# Supplementary Note: Sequential substitutions in a minibinder against an enterococcal bacteriocin immunity protein

The target was a bacteriocin immunity protein from Enterococcus, possibly one domain of the full protein. Such proteins protect bacteria from the toxic peptides that they or their relatives release.

Target sequence: MDKEIAISLLEKFKKCLIVSKDQEPIKKVIQELDLTLQDLKVNNYEGITLPIRLSEFTNKVNLAFAFEGLRLSEEQSKSWELLKEAVIKGRQGDRVGLSMLLGIM

The site was mostly helical. At its centre lay a greasy patch formed by L63, F65, A66 and F67. Polar and charged residues surrounded it: N59, K60 and N62 nearby, E68 in a loop, and K84 and R91 on other helical segments.

The binder was an 84-residue minibinder.

Starting binder sequence: VRERRRELREAFERALAADRDNPSDAEKRYRELEELVDFIERNGLRVDRGLFDVFENILMRAVAHGRPSSDADELRERFLRYLR

Predicted structure:
Amino acid sequence: MDKEIAISLLEKFKKCLIVSKDQEPIKKVIQELDLTLQDLKVNNYEGITLPIRLSEFTNKVNLAFAFEGLRLSEEQSKSWELLKEAVIKGRQGDRVGLSMLLGIM
Amino acid sequence: VRERRRELREAFERALAADRDNPSDAEKRYRELEELVDFIERNGLRVDRGLFDVFENILMRAVAHGRPSSDADELRERFLRYLR
């Protein structure tokens, strides 16, 4: 997984979440997203460590779905699914698949 | 007063925080997941795909840090019994 692809996916997700930032679960997700972006910009993540770091964020989103009443619009859900699938593939080491997916966008 | 759902949330939050803070202690991370599955079983709880993804992410990091994959496969099968 490429760090710049990861930042792009996170920034895209943040952009579509902002329209709903008055909702408490969304506001918390944005806060966690910002911490993740800051961490990626400051620290060096290589190889499998990058998708593992991103899964800390996706884990928190999954907890918000299960326990905090998080609900996403269709556009927010599309962005979420792209990010989630990229992280899953990155943990499986499918970097070629991730690059092709982002190129299609 | 039913507190099982809140206790489940807290258990997942603790496992996630421990994974973030101390990921290399594979034995302890695995035992915490084992306790989580025991709690789900004991209380007749159900879990969704998102909670499974959280569980799996922590479990696979424990395997990466030395926990045998056969142990992980067995615990995963137990968890999946409660997927709704």
């Amino acid at each position: 997984m490429d760090k710049e692809i990861a930042i792009s996916l996170l920034e895209k997700f943040k952009k579509c979440l902002i329209v709903s930032k008055d909702q408490e679960p969304i506001k918390k997700v944005i806060q966690e997203l910002d911490l993740t972006l800051q961490d990626l910009k400051v620290n060096n993540y290589e190889g499998i460590t990058l998708p593992i770091r991103l899964s800390e964020f996706t884990n928190k989103v999954n907890l918000a779905f299960a326990f905090e009443g998080l609900r996403l619009s269709e556009e927010q859900s599309k962005s979420w699914e792209l990010l989630k699938e990229a992280v899953i593939k990155g943990r499986q080491g499918d970097r070629v698949g991730l690059s092709m997916l982002l190129g299609i966008m | 007063v039913r507190e099982r759902r809140r206790e489940l949330r807290e258990a997942f939050e603790r496992a996630l925080a421990a994974d973030r803070d101390n990921p290399s202690d594979a034995e302890k991370r695995y035992r915490e997941l084992e306790e989580l599955v025991d709690f789900i079983e004991r209380n007749g709880l159900r879990v969704d795909r998102g909670l499974f993804d959280v569980f799996e992410n922590i479990l696979m990091r424990a395997v990466a840090h030395g926990r045998p994959s056969s142990d992980a496969d067995e615990l995963r099968e137990r968890f999946l019994r409660y997927l709704r």

Two binder helices made the interface. On helix 1, L8, R9, F12 and L16 lay along the target's F67 and L63, R9 also formed a salt bridge with E68, and the R5 side chain hydrogen-bonded to the backbone of A66. On helix 3, L51 covered A66 and F67, V54 met N59, and N57 hydrogen-bonded to N59 while resting against R91.

In each round, substitutions were made in the working design, meaning the best design so far. All structures, and the direction of every binding change, were computed and have not been confirmed by measurement.

## Round 1: R9L

Binding was evaluated computationally for R9L, which was predicted to hurt binding. The starting binder remained the working design. On helix 1, R9 had touched the target's F67 and paired its positive charge with E68. L9 kept the contact with F67 but could not form the salt bridge. Loss of that charge pairing probably explains the result.

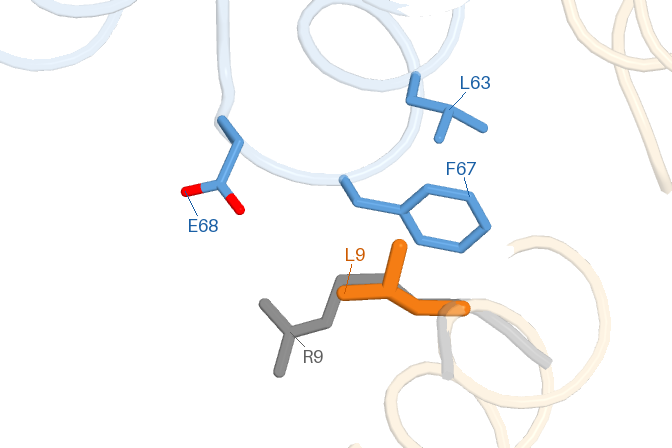
Close-up of R9L, with the old side chain in gray, the new one in orange and target residues L63, F67 and E68 in blue. Throughout, dashed lines are the polar contacts of just the one model drawn; the text goes by what most predictions agree on, which may be fewer bonds.

## Round 2: D53H

D53H vs. the working design: predicted weaker. The substitution was not kept. D53, on helix 3, sat at the margin of the interface near the target's N59, N62 and K84. H53 was instead marginally near N62 and I88. Elsewhere, binder residue E56 gained a salt bridge with the target's R95, and M60 gained a contact with the same residue, yet the prediction still fell. A likely reason is that histidine lacks the negative charge that suits K84.

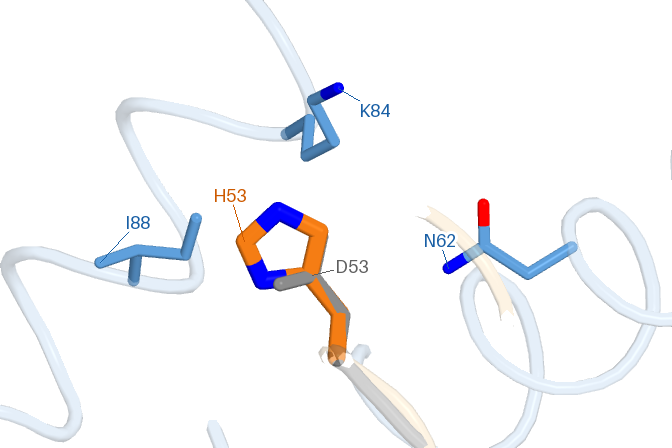
Close-up of D53H, with the old binder laid onto the new pose and target residues N62, K84 and I88 drawn.

## Round 3: R9L/N57S

Note: R9L/N57S was expected to leave the complex with the target about unchanged. The working design stayed as it was. L9 again touched the target's F67 without the salt bridge to E68. On helix 3, S57 kept the hydrogen bond to N59, and its backbone formed another to R91, where N57 had only rested against that residue. Since R9L alone had been predicted to weaken binding, N57S may have offset the loss, though it was not tested by itself.

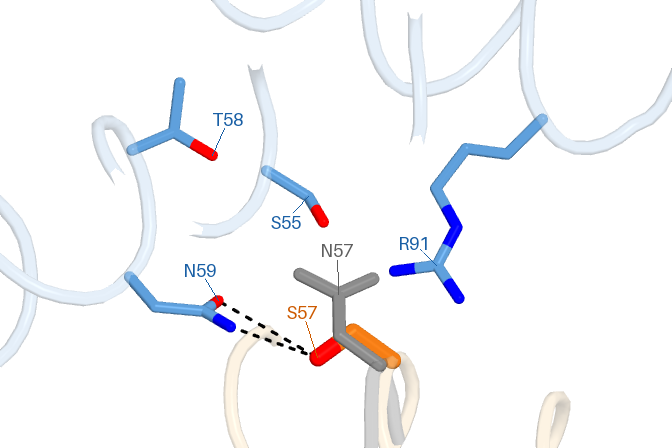
Close-up of N57S, with target residues S55, T58, N59 and R91 drawn.

## Round 4: L51F

If L51F is made, the binder is predicted to bind the target far worse. L51 was therefore retained. This helix 3 leucine had covered the target's A66 and F67. The position of F51 was not modelled reliably enough for its contacts to be read. Phenylalanine is also greasy, so the likelier problem is its size, in a place that leucine already filled.

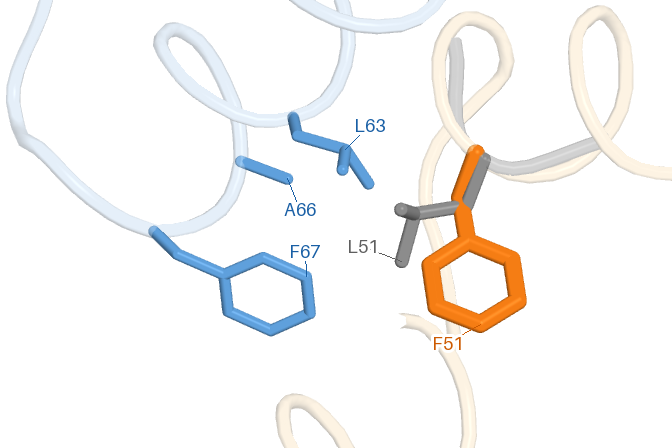
Close-up of L51F, with the variant laid onto the earlier design's pose and target residues L63, A66 and F67 drawn.

## Round 5: F12I

Per the modelling, F12I appeared to be roughly neutral for binding. It was not carried forward. F12, on helix 1, had touched the target's L63 and F67, and I12 touched both as well. Around it, D48 gained a contact with A66, D53 a salt bridge with K84 and V54 a contact with L63, while L51 lost A66 and N57 lost R91. Isoleucine is also greasy, which probably let it stand in for phenylalanine here.

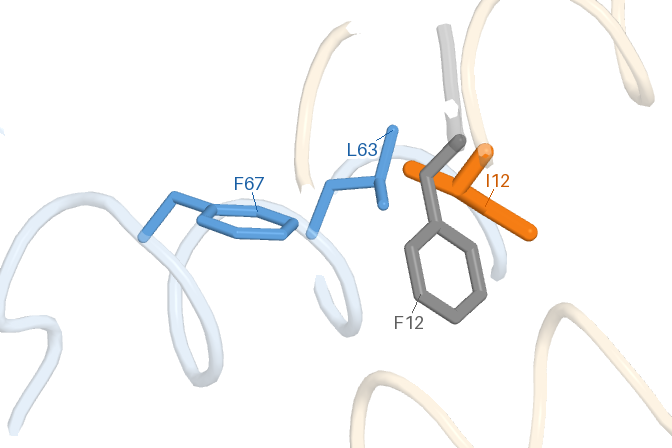
Close-up of F12I, with the old binder laid onto the new pose and target residues L63 and F67 drawn.

## Round 6: R20E

Binding was evaluated computationally for R20E, which was predicted neither to help nor to hurt binding appreciably. The working design did not change. R20, on helix 1, had placed its positive charge near the target's K60, an unfavourable pairing. E20 lay against E56 instead, bringing two negative charges together. One like-charge clash seems to have replaced another, which would fit the flat result.

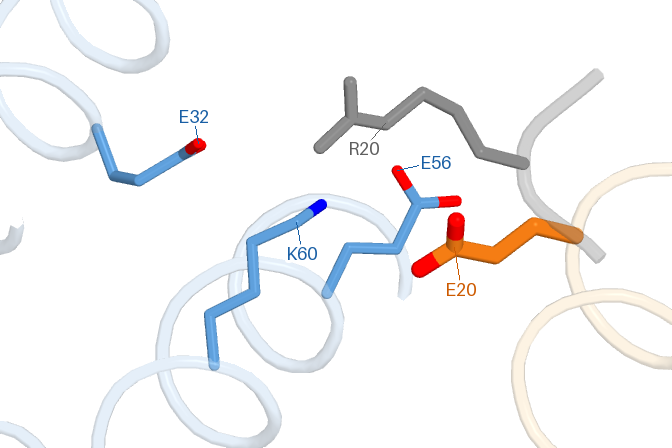
Close-up of R20E, with target residues E32, E56 and K60 drawn.

## Round 7: L16Y/R20D

L16Y/R20D vs. the working design: predicted far weaker. Neither substitution was adopted. L16, on helix 1, had rested against the target's N59 and L63, while R20 had sat near K60. Neither new side chain was placed with confidence, so their contacts cannot be compared. Reversing the charge at position 20 had made little difference in Round 6, which points towards the bulkier, more polar tyrosine at position 16, but the two were not separated.

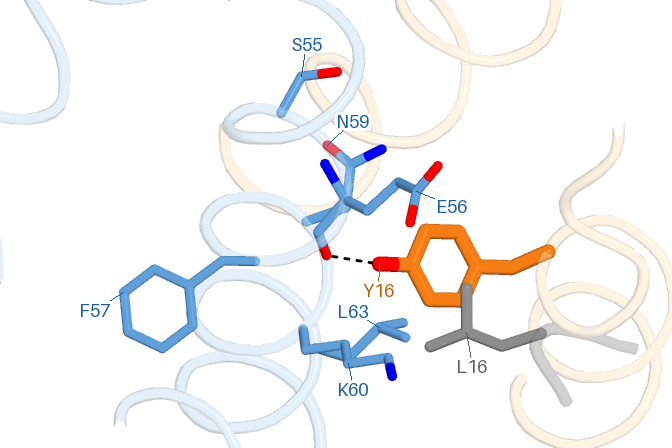
Close-up of L16Y, with target residues S55, E56, F57, N59, K60 and L63 drawn.

## Round 8: R5F/N57R

Note: R5F/N57R was expected to weaken the complex with the target greatly. Both original residues stayed. On helix 1, the R5 side chain had hydrogen-bonded to the backbone of the target's A66 and touched F67. On helix 3, N57 had bonded to N59 and rested against R91. The new side chains had no dependable placement. Phenylalanine cannot make R5's hydrogen bond, and R57 would bring positive charge towards R91. Either change could have contributed, and their shares are unknown.

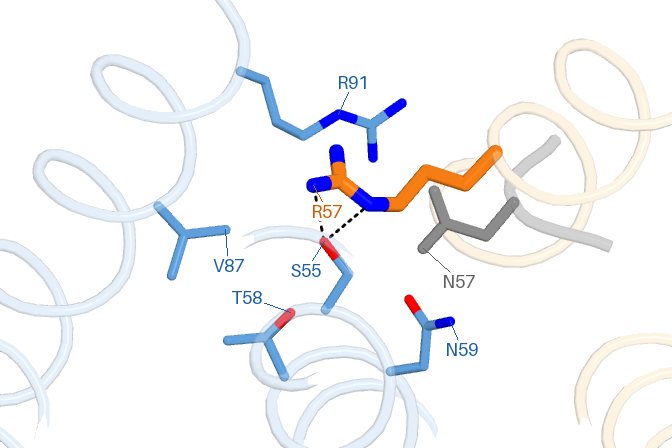
Close-up of N57R, with target residues S55, T58, N59, V87 and R91 drawn.

## Round 9: G50P

If G50P is made, the binder is predicted to bind the target better. The substitution was carried forward, and the G50P binder became the working design. G50, at the start of the helix 3 contact surface, had only approached the target's N62. P50 made contact with both N62 and F65. In addition, D53 gained a salt bridge with K84 and V54 reached N62, while N57 no longer rested against R91. The likely benefit is that proline offers a greasy side chain where glycine has none.

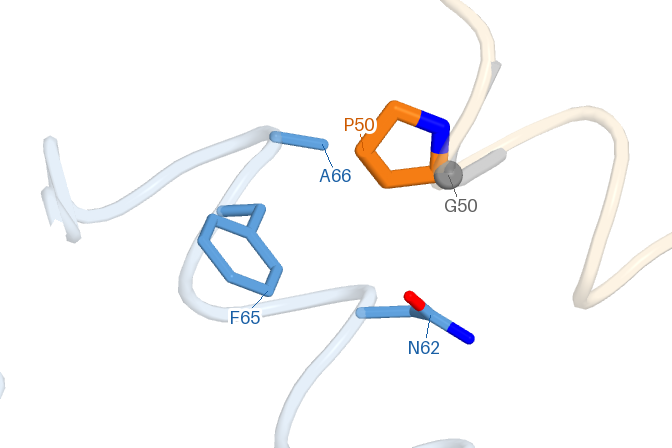
Close-up of G50P, with the old binder laid onto the new pose and target residues N62, F65 and A66 drawn.

## Round 10: N57S/E74R

Per the modelling, N57S/E74R appeared to boost binding. Both substitutions were carried forward, joining G50P in the working design. Before the change, N57 had made only a backbone hydrogen bond to the target's R91. S57 kept that bond and added hydrogen bonds to N59 and R91. V54 exchanged its contact with N62 for one with L63. Position 74, on helix 4, had no steady target contact before or after, so the contacts show no role for E74R. The extra polar contacts of S57 may account for the gain, but the pair was not split.

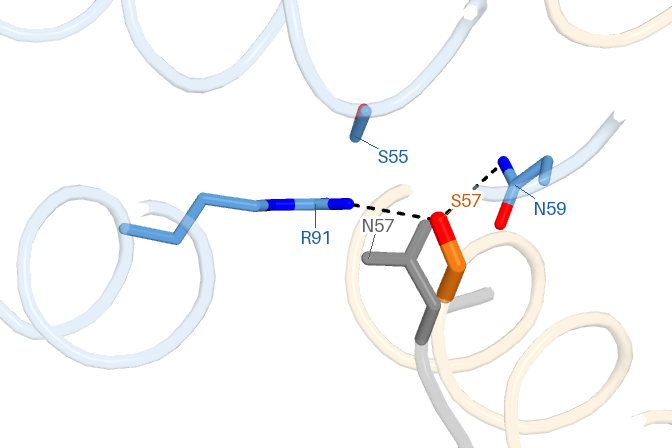
Close-up of N57S, with target residues S55, N59 and R91 drawn.

## Round 11: D48M/L51Q

Binding was evaluated computationally for D48M/L51Q, which was predicted to hurt binding severely. The working design was left alone. D48, in the loop before helix 3, had only approached the target's A66, and M48 had no steady contact. Q51 still touched A66 and F67, as L51 had. A polar glutamine probably suits that greasy surface less well than leucine, although D48M may also have contributed.

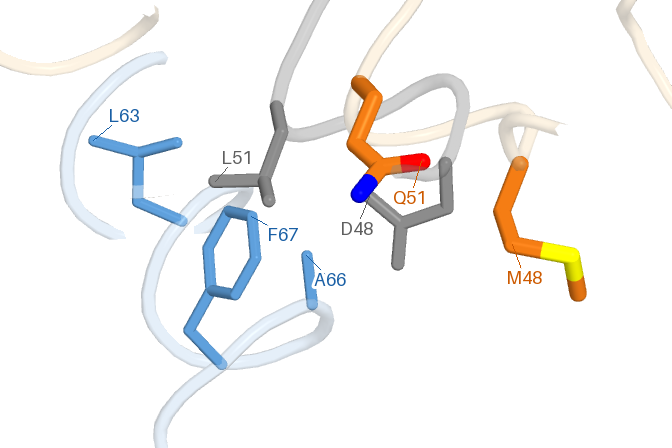
Close-up of L51Q and D48M, with target residues L63, A66 and F67 drawn.

## Round 12: R9L

R9L vs. the working design, now tested in the improved background: predicted weaker. R9 was kept. Both R9 and L9 touched the target's F67, and this time no salt bridge to E68 was present to be lost. Binder residue R61 did come near R91, setting two positive charges close together. The listed contacts explain the drop only partly. Losing a positive charge in the neighbourhood of E68 remains a plausible cause, in keeping with Round 1.

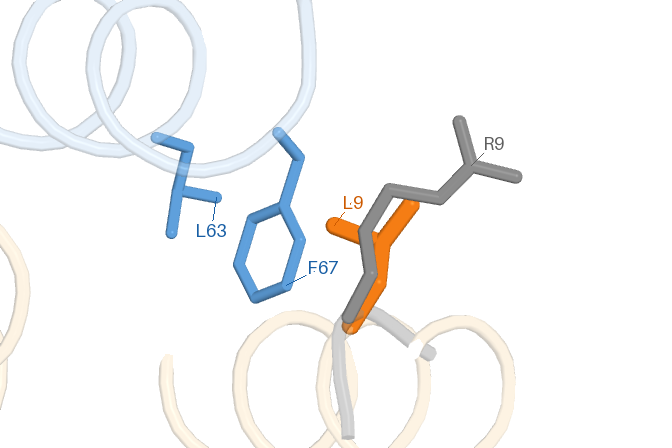
Close-up of R9L, with target residues L63 and F67 drawn.

## Round 13: M60D

Note: M60D was expected to leave the complex with the target about unchanged. M60 stayed in place. Neither M60 nor D60, on helix 3, made steady contact with the target, which probably explains the small effect. Elsewhere, D48 gained a contact with A66, and R61 came near the like-charged R91.

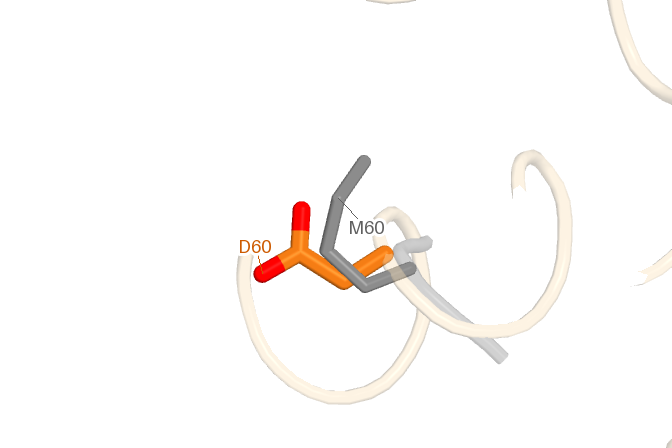
Close-up of M60D, where no target residue is close enough to be drawn.

## Round 14: F12Y/D53P

If F12Y/D53P is made, the binder is predicted to bind the target far worse. Neither substitution was kept. On helix 1, F12 had touched the target's F67, whereas Y12 touched L63. On helix 3, P53 stayed near N59 and N62 but not K84, and S57 lost its hydrogen bonds to R91. Removing the negative charge near K84 may have contributed, as in Round 2, but the two substitutions cannot be told apart.

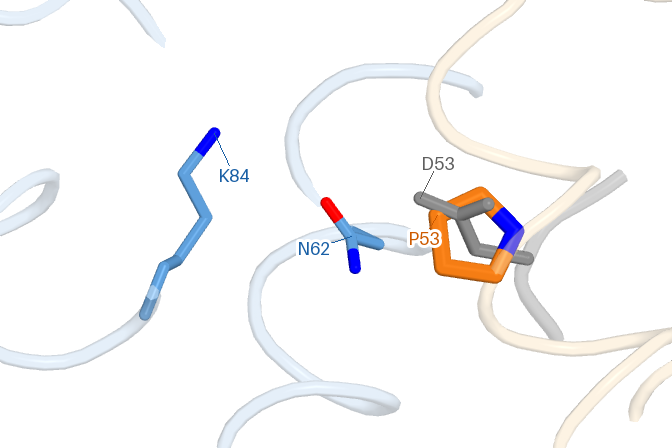
Close-up of D53P, with target residues N62 and K84 drawn.

## Round 15: R61Q

Per the modelling, R61Q appeared to be roughly neutral for binding. R61 was retained. On helix 3, R61 had rested against the target's I52. Q61 did the same and added a hydrogen bond to R91. R9 also gained a contact with E68, while V54 lost L63. These gains and losses may have balanced.

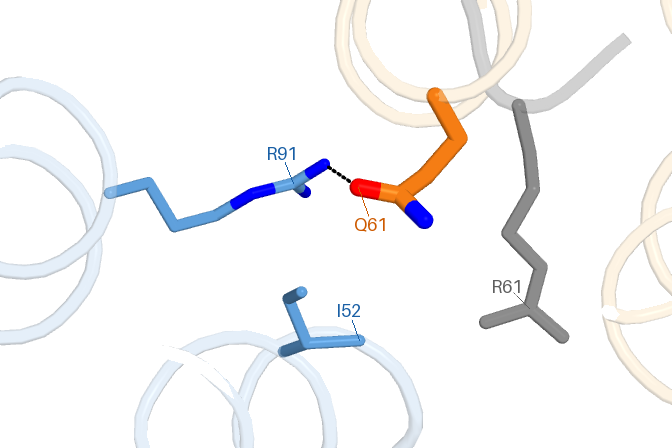
Close-up of R61Q, with target residues I52 and R91 drawn.

## Round 16: L51Y/S57E

Binding was evaluated computationally for L51Y/S57E, which was predicted to hurt binding severely. The working design was unchanged. L51 had covered the target's A66 and F67, and S57 had hydrogen-bonded to N59 and R91. Neither replacement was positioned reliably. Tyrosine is larger than leucine, so crowding is a plausible cause, consistent with L51F. The effect of S57E remains unresolved, even though its negative charge might have seemed suited to R91.

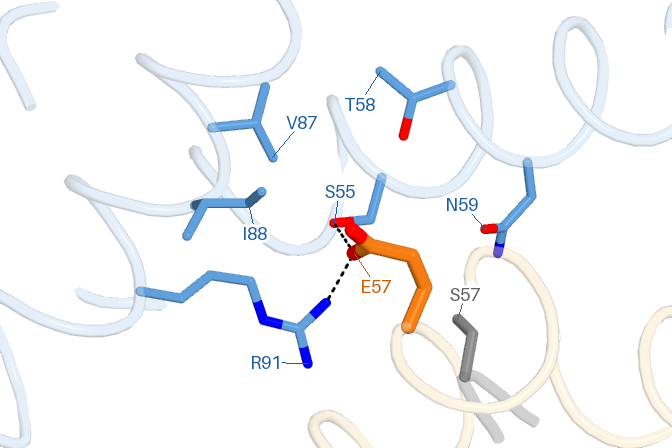
Close-up of S57E, with target residues S55, T58, N59, V87, I88 and R91 drawn.

## Final design and lessons for this target

The best design was the one reached in Round 10, carrying G50P, N57S and E74R. It was predicted to bind far better than the starting binder.

Final binder sequence: VRERRRELREAFERALAADRDNPSDAEKRYRELEELVDFIERNGLRVDRPLFDVFESILMRAVAHGRPSSDADRLRERFLRYLR

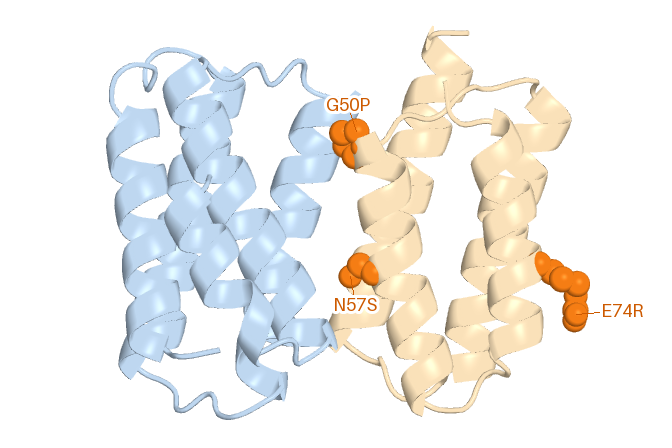
The whole final complex, with the target in pale blue, the binder in pale orange and the side chains that differ from the start shown as orange spheres.

The predictions favor a binder that covers the target's L63, A66 and F67 with well-sized greasy side chains and meets the polar rim with small or correctly charged ones. Position 51 appears the most demanding. Leucine was favored there, the larger phenylalanine was predicted to be far worse, and tyrosine and glutamine each appeared in a pair that fell sharply. Position 12 seems more tolerant, since isoleucine matched phenylalanine. L16 is best left as leucine, though its only test was paired.

At position 9, arginine was favored over leucine in both single tests, plausibly for its positive charge near E68. At position 53, aspartate was favored over histidine, probably because it suits K84; proline was tested there only in a pair. Position 50 rewards a compact greasy side chain, and proline gained contact with N62 and F65. At position 57, a small polar serine suits N59 and R91, while arginine and glutamate appeared only in sharply weakened pairs. R5 is a sensible residue to keep for its bond to A66, again with paired evidence only.

Positions 20, 60 and 61 tolerated the single changes tried. The benefit of E74R, if any, is unexplained. Above all, the predictions advise against bulky or polar replacements at position 51 and against giving up the charges that face E68 and K84.